The starting design is a 66-residue minibinder with three helices, and it has no reliably predicted way of sitting on its target, a bacterial HTH hxlR-type domain-containing protein. All structures and outcomes here are computed rather than measured.

Target sequence: MTRGDLLDPACPTRRLLDRIGTKWVSMIVKLLAESAGELRFAELRRAARGISQKMLAQTLHGLERDGLVARRVEPSVPPAVHYSLTELGRSLVAPLNVVREWAEANMAAIDSARTHYDQR

Starting binder sequence: MTLKERALDYYDDVEALLIAAAFEGRKPNLKNFYAARRMLEREIEASEGEDRAGLREIYRLFKAAL

Here is the predicted structure of the unmutated complex.
Amino acid sequence: MTRGDLLDPACPTRRLLDRIGTKWVSMIVKLLAESAGELRFAELRRAARGISQKMLAQTLHGLERDGLVARRVEPSVPPAVHYSLTELGRSLVAPLNVVREWAEANMAAIDSARTHYDQR
Amino acid sequence: MTLKERALDYYDDVEALLIAAAFEGRKPNLKNFYAARRMLEREIEASEGEDRAGLREIYRLFKAAL
């Protein structure tokens, strides 16, 4: 099964969407896209307030494995770990921005619907 | 940036290397972790007051990580 049919449970596109469809991926990609180059792990953690060290490392590992992020270990003492978007990773910025902008524009309507639902 | 904040950044970076090794199924290389901890020990010895107290807080993170 090499072509994606999103409605097919075995579709590899489903698994990719699961991996990149988290708020952490959107935030990390945005932060890296806004930087002039690389960001240190510590800088990413500070900027993505609320993410745990483990969750950030796990998310970055997945992005690196998918070829969306490059990791560079600076051999200083102590070492610094740097991340940047690959060319493929940069191509993900615009799609993620569209989804984020839709969410931001519609949050009030969504919150209202949720309140109404919960009052049932 | 305070001495405490800089030390926390170093802790985050070396912990990220340990966590990455775990995700990749590799044995962690602790040389960088211990090198960072030894550097912090020297900074604590060279500091005083609020700087020393702040560095000691980060040192507890290094000790608790193992």
């Amino acid at each position: 099964m090499t072509r994606g049919d999103l409605l097919d449970p075995a579709c590899p596109t489903r698994r990719l969407l699961d991996r990149i469809g988290t708020k952490w991926v959107s935030m990390i990609v945005k932060l890296l896209a806004e930087s002039a180059g690389e960001l240190r792990f510590a800088e990413l953690r500070r900027a993505a307030r609320g993410i745990s060290q483990k969750m950030l490392a796990q998310t970055l590992h997945g992005l690196e494995r998918d070829g969306l992020v490059a990791r560079r270990v600076e051999p200083s003492v102590p070492p610094a770990v740097h991340y940047s978007l690959t060319e493929l990773g940069r191509s993900l910025v615009a799609p993620l921005n569209v989804v984020r902008e839709w969410a931001e524009a519609n949050m009030a309507a969504i919150d209202s619907a949720r309140t109404h639902y919960d009052q049932r | 940036m305070t001495l405490k904040e800089r030390a926390l950044d170093y802790y985050d970076d070396v912990e990220a290397l340990l966590i990455a090794a775990a995700f990749e199924g590799r044995k962690p290389n602790l040389k960088n972790f211990y090198a960072a901890r030894r550097m912090l020990e020297r900074e604590i010895e060279a500091s005083e007051g609020e700087d020393r107290a702040g560095l000691r807080e980060i040192y507890r993170l290094f000790k608790a990580a193992l």

Each trial makes replacements in the template, meaning the best design so far, and is compared with it.

Q: Before D9E/D13T goes on the order sheet, does it hurt binding?

A: Yes, predicted binding suffers. In binder helix 1, one acidic side chain lengthens and another gives way to threonine. Neither design docks convincingly, so contacts cannot explain the loss.

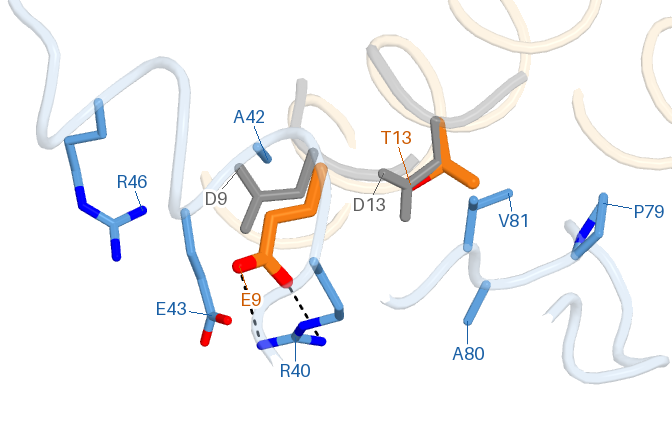
D9E/D13T with target R40, A42, E43, R46 and P79 to V81; in close-ups, old side chains are gray, new ones orange and target residues blue. Only one of the repeated predictions is pictured each time, with dashes for its possible hydrogen bonds; the description keeps to bonds found in a majority of the models.

Q: Rate D13Q/I19Q: helps, hurts, or neutral?

A: Hurts, by prediction. Neutral, polar glutamines replace a negative charge and a hydrophobic side chain on helix 1, and the binder's placement stays uncertain.

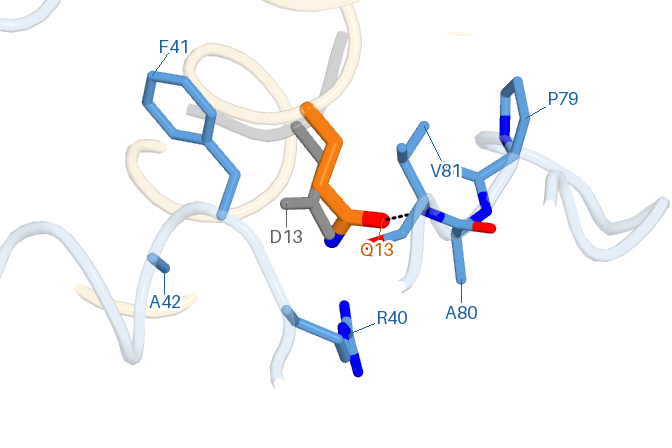
D13Q with target R40 to A42 and P79 to V81.

Q: Should D13T/F23Y be considered a downgrade from the template?

A: Yes, a predicted downgrade. Helix 1 loses an acid and gains a hydroxyl on the ring at position 23, again without settling on the target. Every trial so far removes binder D13, which suggests that it matters, but none changes it alone.

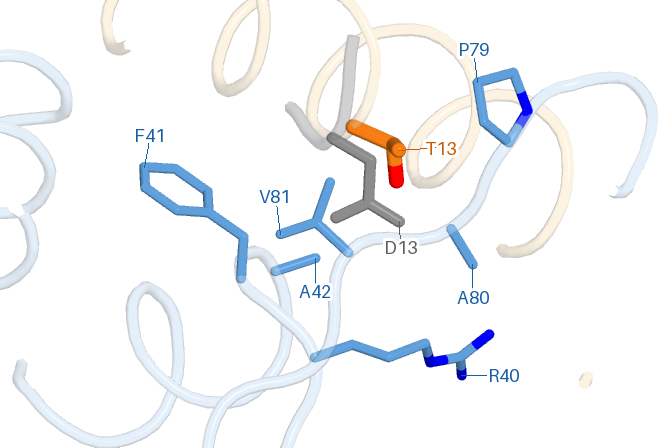
D13T with target R40 to A42 and P79 to V81.

Q: Does L17K/E24D do anything to binding at all?

A: Yes, it weakens modelled binding. On helix 1, a hydrophobic side chain becomes positively charged and an acid shortens. There are no trustworthy contacts to show which change is responsible.

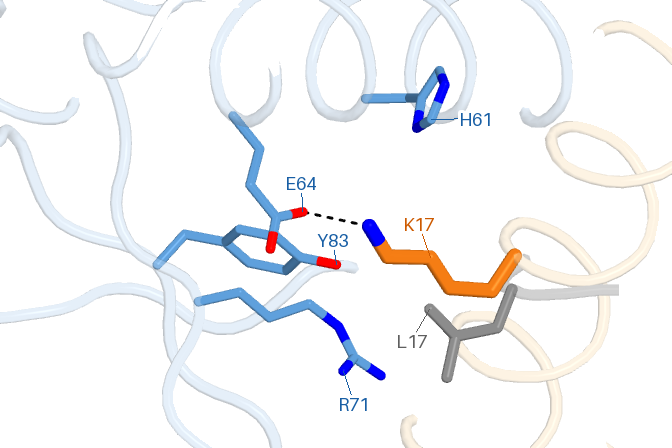
L17K with target H61, E64, R71 and Y83, the old binder laid onto the new pose.

Q: Could you tell me whether M1A/L17I is likely to hurt the interaction?

A: Yes, it is expected to. The binder's first residue shrinks, and position 17 now branches closer to the backbone. Docking remains unresolved, leaving the cause unclear, and the starting design is still the template.

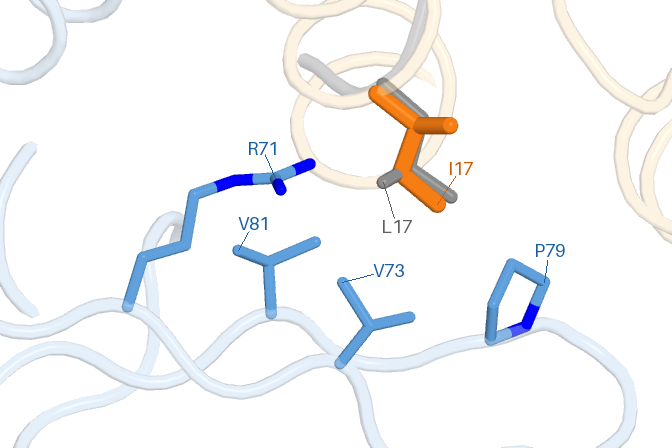
L17I with target R71, V73, P79 and V81.

Q: Before E15M goes on the order sheet, does it hurt binding?

A: No, it greatly helps predicted binding. The previously unplaced binder now has a defined position, with M15 on helix 1 lying against target Q53. A flexible, nonpolar chain probably fits along that glutamine better than a carboxylate, which is costly to shield from water. E15M enters the template.

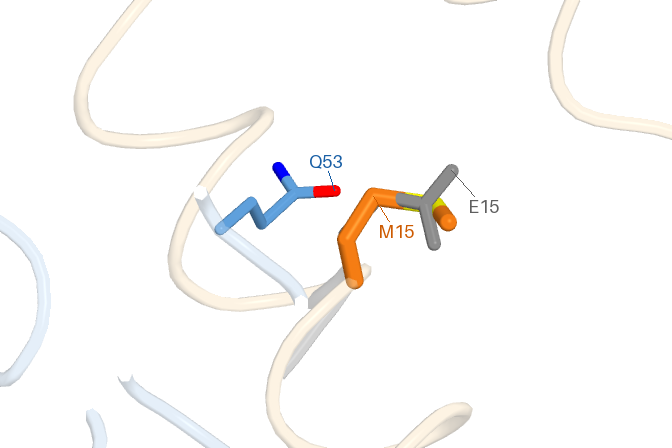
E15M with target Q53.

Q: Rate Y11F/F23L: helps, hurts, or neutral?

A: Helps, in the prediction, and both replacements are kept. Binder position 11 loses its hydroxyl and still only grazes target Q53. Farther along helix 1, L23 rests against target Q58 and H61, as F23 did. Leucine may fit there more easily than a rigid ring, but the unchanged contacts do not explain the gain.

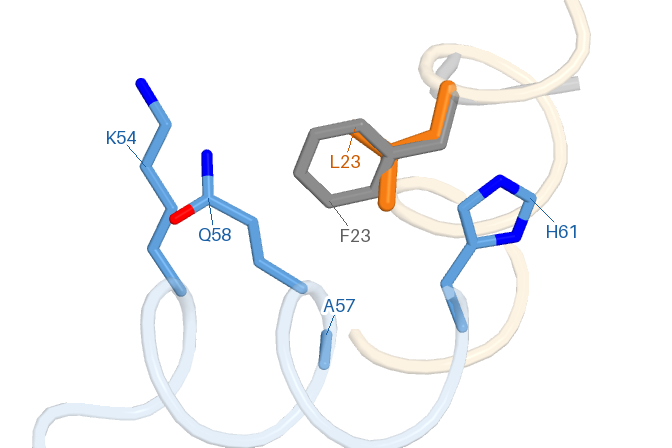
F23L with target K54, A57, Q58 and H61.

Q: Should M15T be considered a downgrade from the template?

A: Yes, a large predicted downgrade. Threonine forms a hydrogen bond to target Q53 in place of methionine's packing. Since both glutamate and threonine fare much worse than methionine, this spot appears to reward a long nonpolar surface. A new hydrogen bond need not repay lost packing.

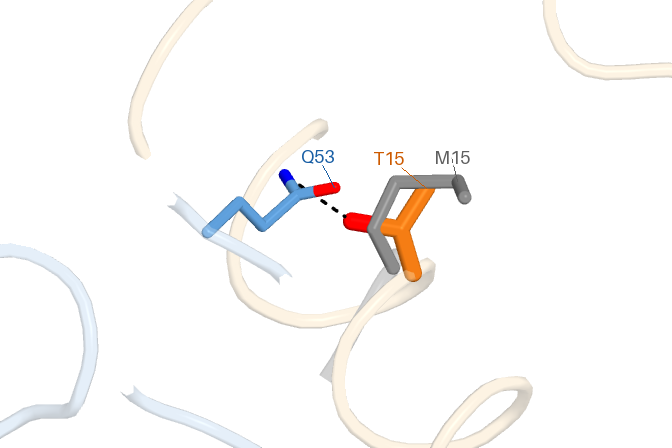
M15T with target Q53.

Q: Does A16I do anything to binding at all?

A: Not really, it is computed to be about neutral. On helix 1, A16 touches target F41, while isoleucine also reaches target A57 and V81. Binder E24 gains a salt bridge to target R71, but binder D13 and A36 lose their packing against target R40 and P78, respectively. These changes may cancel out. The template keeps A16.

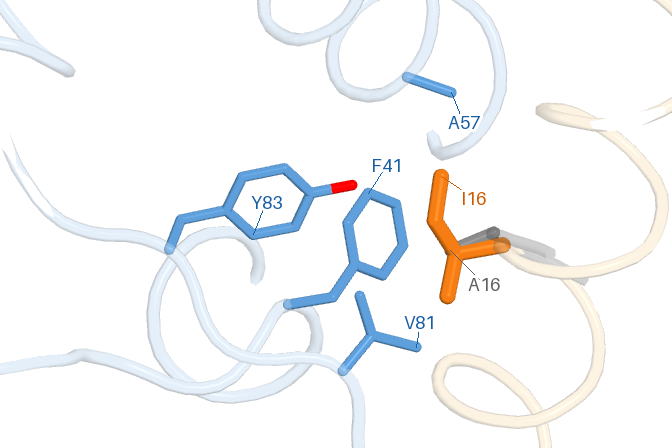
A16I with target F41, A57, V81 and Y83.

Q: Could you tell me whether I19L/A36T is likely to hurt the interaction?

A: No, it is predicted to help. Binder position 19 on helix 1 still meets target Q53 and A57, and position 36 on helix 2 still meets target P78. Around them, binder A16, L23 and A35 gain packing with target V81, A57 and V77, respectively, while binder D13 and E24 lose it with target R40 and H61. The pair may seat the helices better on nonpolar surface, and both join the template.

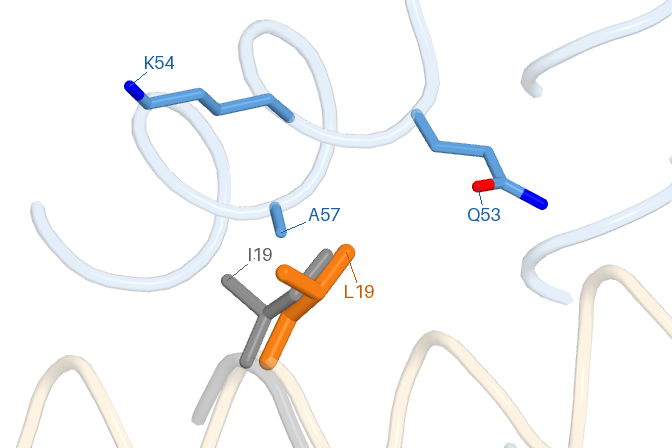
I19L with target Q53, K54 and A57.

Q: Before D13E/L19I/T36A goes on the order sheet, does it hurt binding?

A: Yes, modelled binding suffers. Binder D13 forms a salt bridge with target R40 and a hydrogen bond to the backbone of target A42. Glutamate keeps both and adds bonds to the target backbone at F41 and V81. However, the other replacements undo the previous trial: its added packing disappears, and binder A36 only brushes target P78. That reversal could explain the loss without glutamate being at fault.

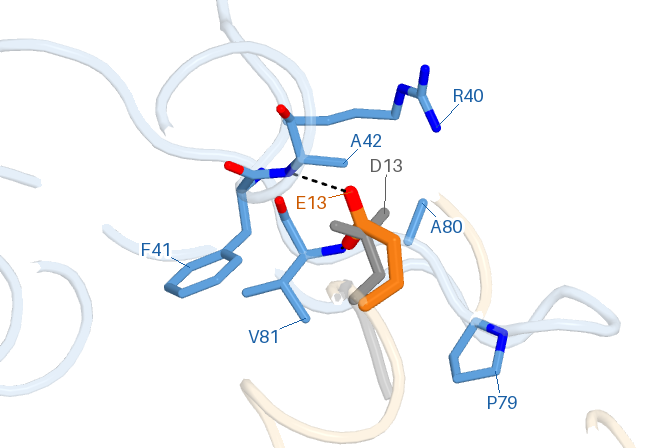
D13E with target R40 to A42 and P79 to V81.

Q: Rate D9I/E24Q: helps, hurts, or neutral?

A: Hurts, as computed. Isoleucine at binder position 9 keeps contact with target A42 and adds R40, but gives up aspartate's salt bridge to target R46. Glutamine at binder position 24 removes a negative charge near target E64 and lightly touches target H61. The lost salt bridge plausibly outweighs any relief from repulsion.

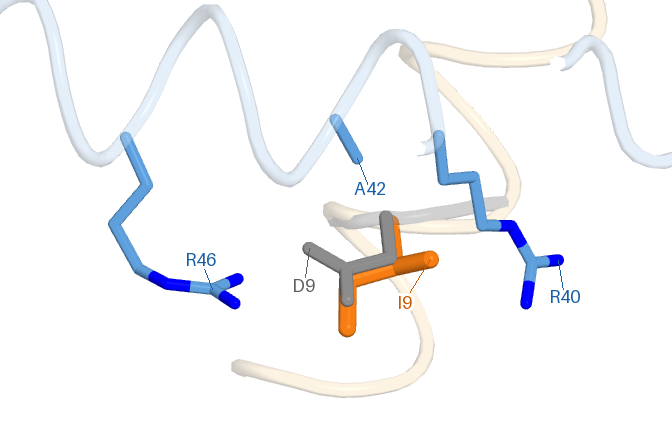
D9I with target R40, A42 and R46.

Q: Should L17I/N32Y/A64K be considered a downgrade from the template?

A: No, a predicted upgrade, and all three carry forward. On helix 2, N32 met only target P79, whereas tyrosine also covers P75 and S76; aromatic rings often stack well against prolines. Binder I17 retains target P79 and V81 but leaves V73, and position 64 on helix 3 has no lasting target contact in either form.

Elsewhere, binder D13 gains a hydrogen bond to the backbone of target V81, the backbone of binder A16 gains one to target R71, and binder E24 regains target H61. Tyrosine is a plausible contributor, but its effect is not isolated.

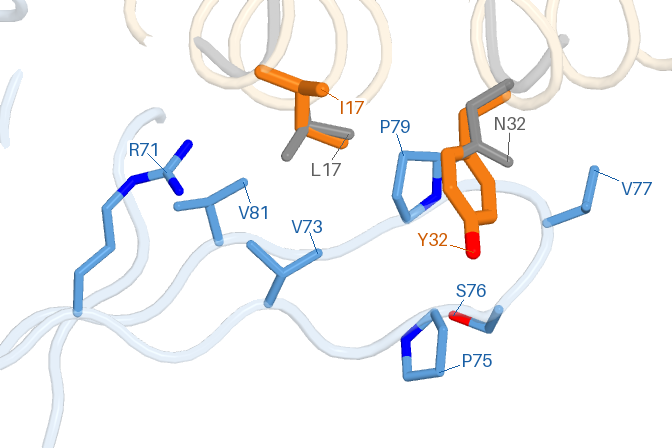
L17I/N32Y with target R71, V73, P75 to V77, P79 and V81.

Q: Does A20G do anything to binding at all?

A: Not really, predicted binding is about the same. With or without its methyl group, this helix 1 residue only skims target R71, so it seems to contribute little. The template keeps A20.

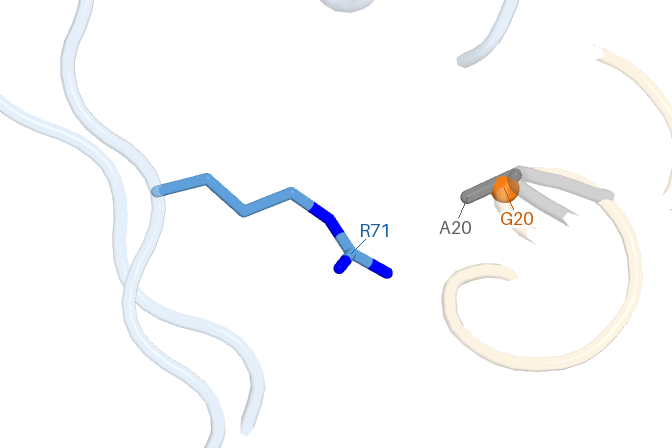
A20G with target R71.

Q: Could you tell me whether D12F/L19I/L23H is likely to hurt the interaction?

A: Yes, it is expected to hurt badly. On helix 1, D12 lies against target F41 and A42, forms a salt bridge with target R45 and hydrogen-bonds to target Q53. Phenylalanine touches F41, R45 and Q53 on the target but can make neither polar link. Binder I19 and H23 keep their positions' partners, while the recently gained hydrogen bonds of binder D13 and A16 vanish. Losing the acid is a likely cause, though the other replacements may contribute.

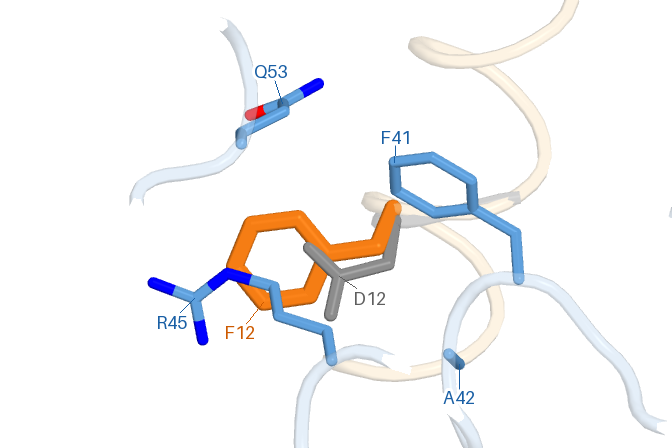
D12F with target F41, A42, R45 and Q53.

Q: Before D13S/L19M/Y32L goes on the order sheet, does it hurt binding?

A: Yes, predicted binding suffers severely. Serine at binder position 13 touches target P79 but loses the salt bridge to target R40 and the bonds to the target backbone at A42 and V81. Binder L32 keeps target P75 and P79 but loses S76, while binder M19 adds target K54. Binder R26 also comes near target R71, another positive charge. The loss of aspartate's network probably accounts for part of the drop.

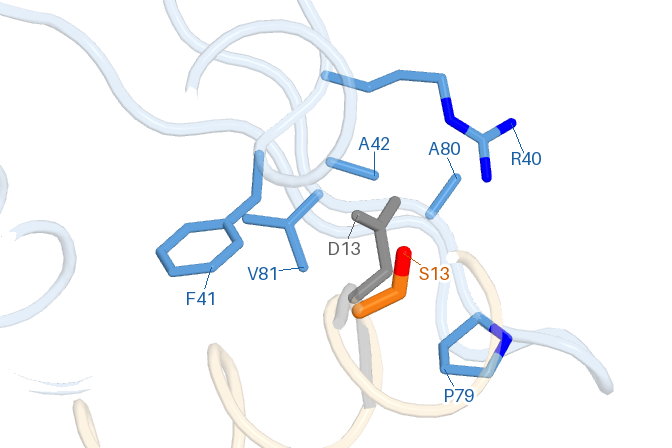
D13S with target R40 to A42 and P79 to V81.

Q: Rate L19I/L23Y/A35L: helps, hurts, or neutral?

A: Hurts, in the model. Binder Y23 retains target Q58 and H61 but loses leucine's contact with target A57. Binder I19 still meets target Q53 and A57, and L35 on helix 2 meets target V77 as alanine did. The backbone of binder A16 loses its bond to target R71, suggesting that the new shapes disturb the fit.

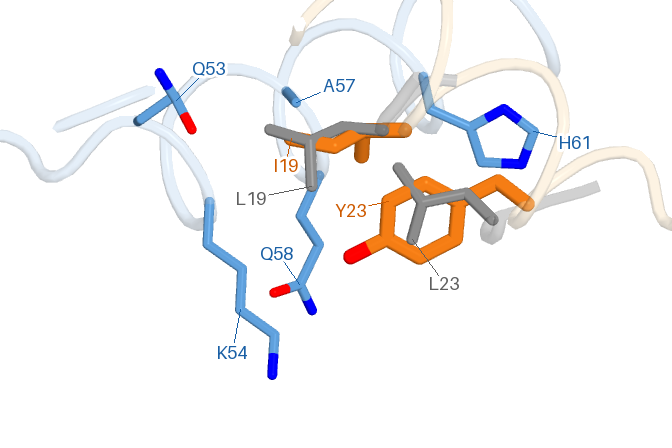
L19I/L23Y with target Q53, K54, A57, Q58 and H61.

Q: Should M1F/V14L/Y32Q be considered a downgrade from the template?

A: Yes, a steep predicted downgrade, with no dependable docking left. In the template, binder M1 hardly reaches target R46, V14 on helix 1 presses on target P79, and Y32 covers target P75, S76 and P79. Changing two neighbours of that proline-rich loop may dislodge the binder, but there are no reliable new contacts to confirm this.

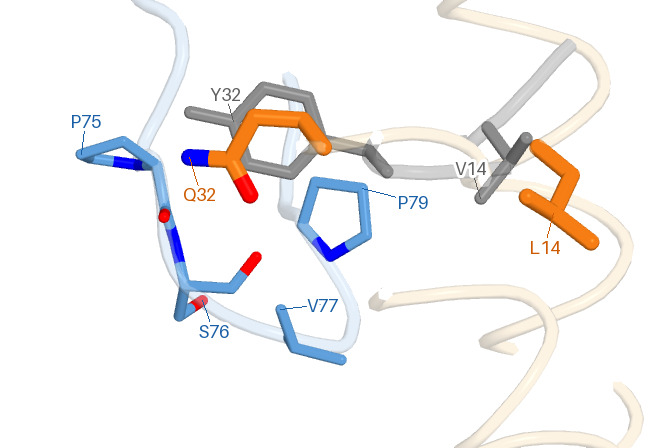
V14L/Y32Q with target P75, S76, V77 and P79, the variant laid onto the earlier design's pose.

The best design overall carries Y11F/E15M/L17I/I19L/F23L/N32Y/A36T/A64K. It is predicted to bind far better than the start, with a confidently modelled interface.

Final binder sequence: MTLKERALDYFDDVMAILLAAALEGRKPNLKYFYATRRMLEREIEASEGEDRAGLREIYRLFKKAL

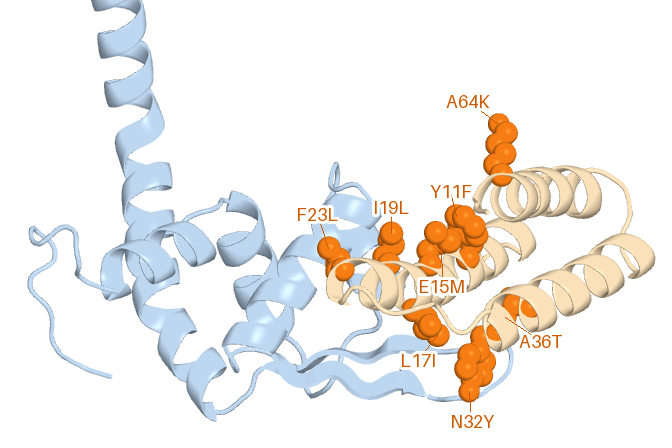
The whole final complex, with the target pale blue, the binder pale orange and side chains that differ from the start as orange spheres.

Against this target, the predictions favor acids at binder positions 9, 12 and 13, facing target R46, R45 and R40, respectively, with D13 also bonding to the target backbone. They favor methionine at binder position 15 against target Q53, the preference best supported by single replacements. Farther along helix 1, they favor leucines at 19 and 23 against the target helix spanning Q53 to H61, and nonpolar residues at 14, 16 and 17 near target F41, P79 and V81. On helix 2, they favor tyrosine at 32, with A35, T36 and M39 helping to cover the target loop from P75 to P79.

The predictions discourage a short polar or acidic residue at binder position 15. They also go against variants that remove the three acids, put a ring at 23 or strip the ring from 32, although those lessons come from combined replacements and are less certain. Extra bulk at binder position 16 brings no predicted benefit, so an added contact should always be weighed against the packing and salt bridges it displaces.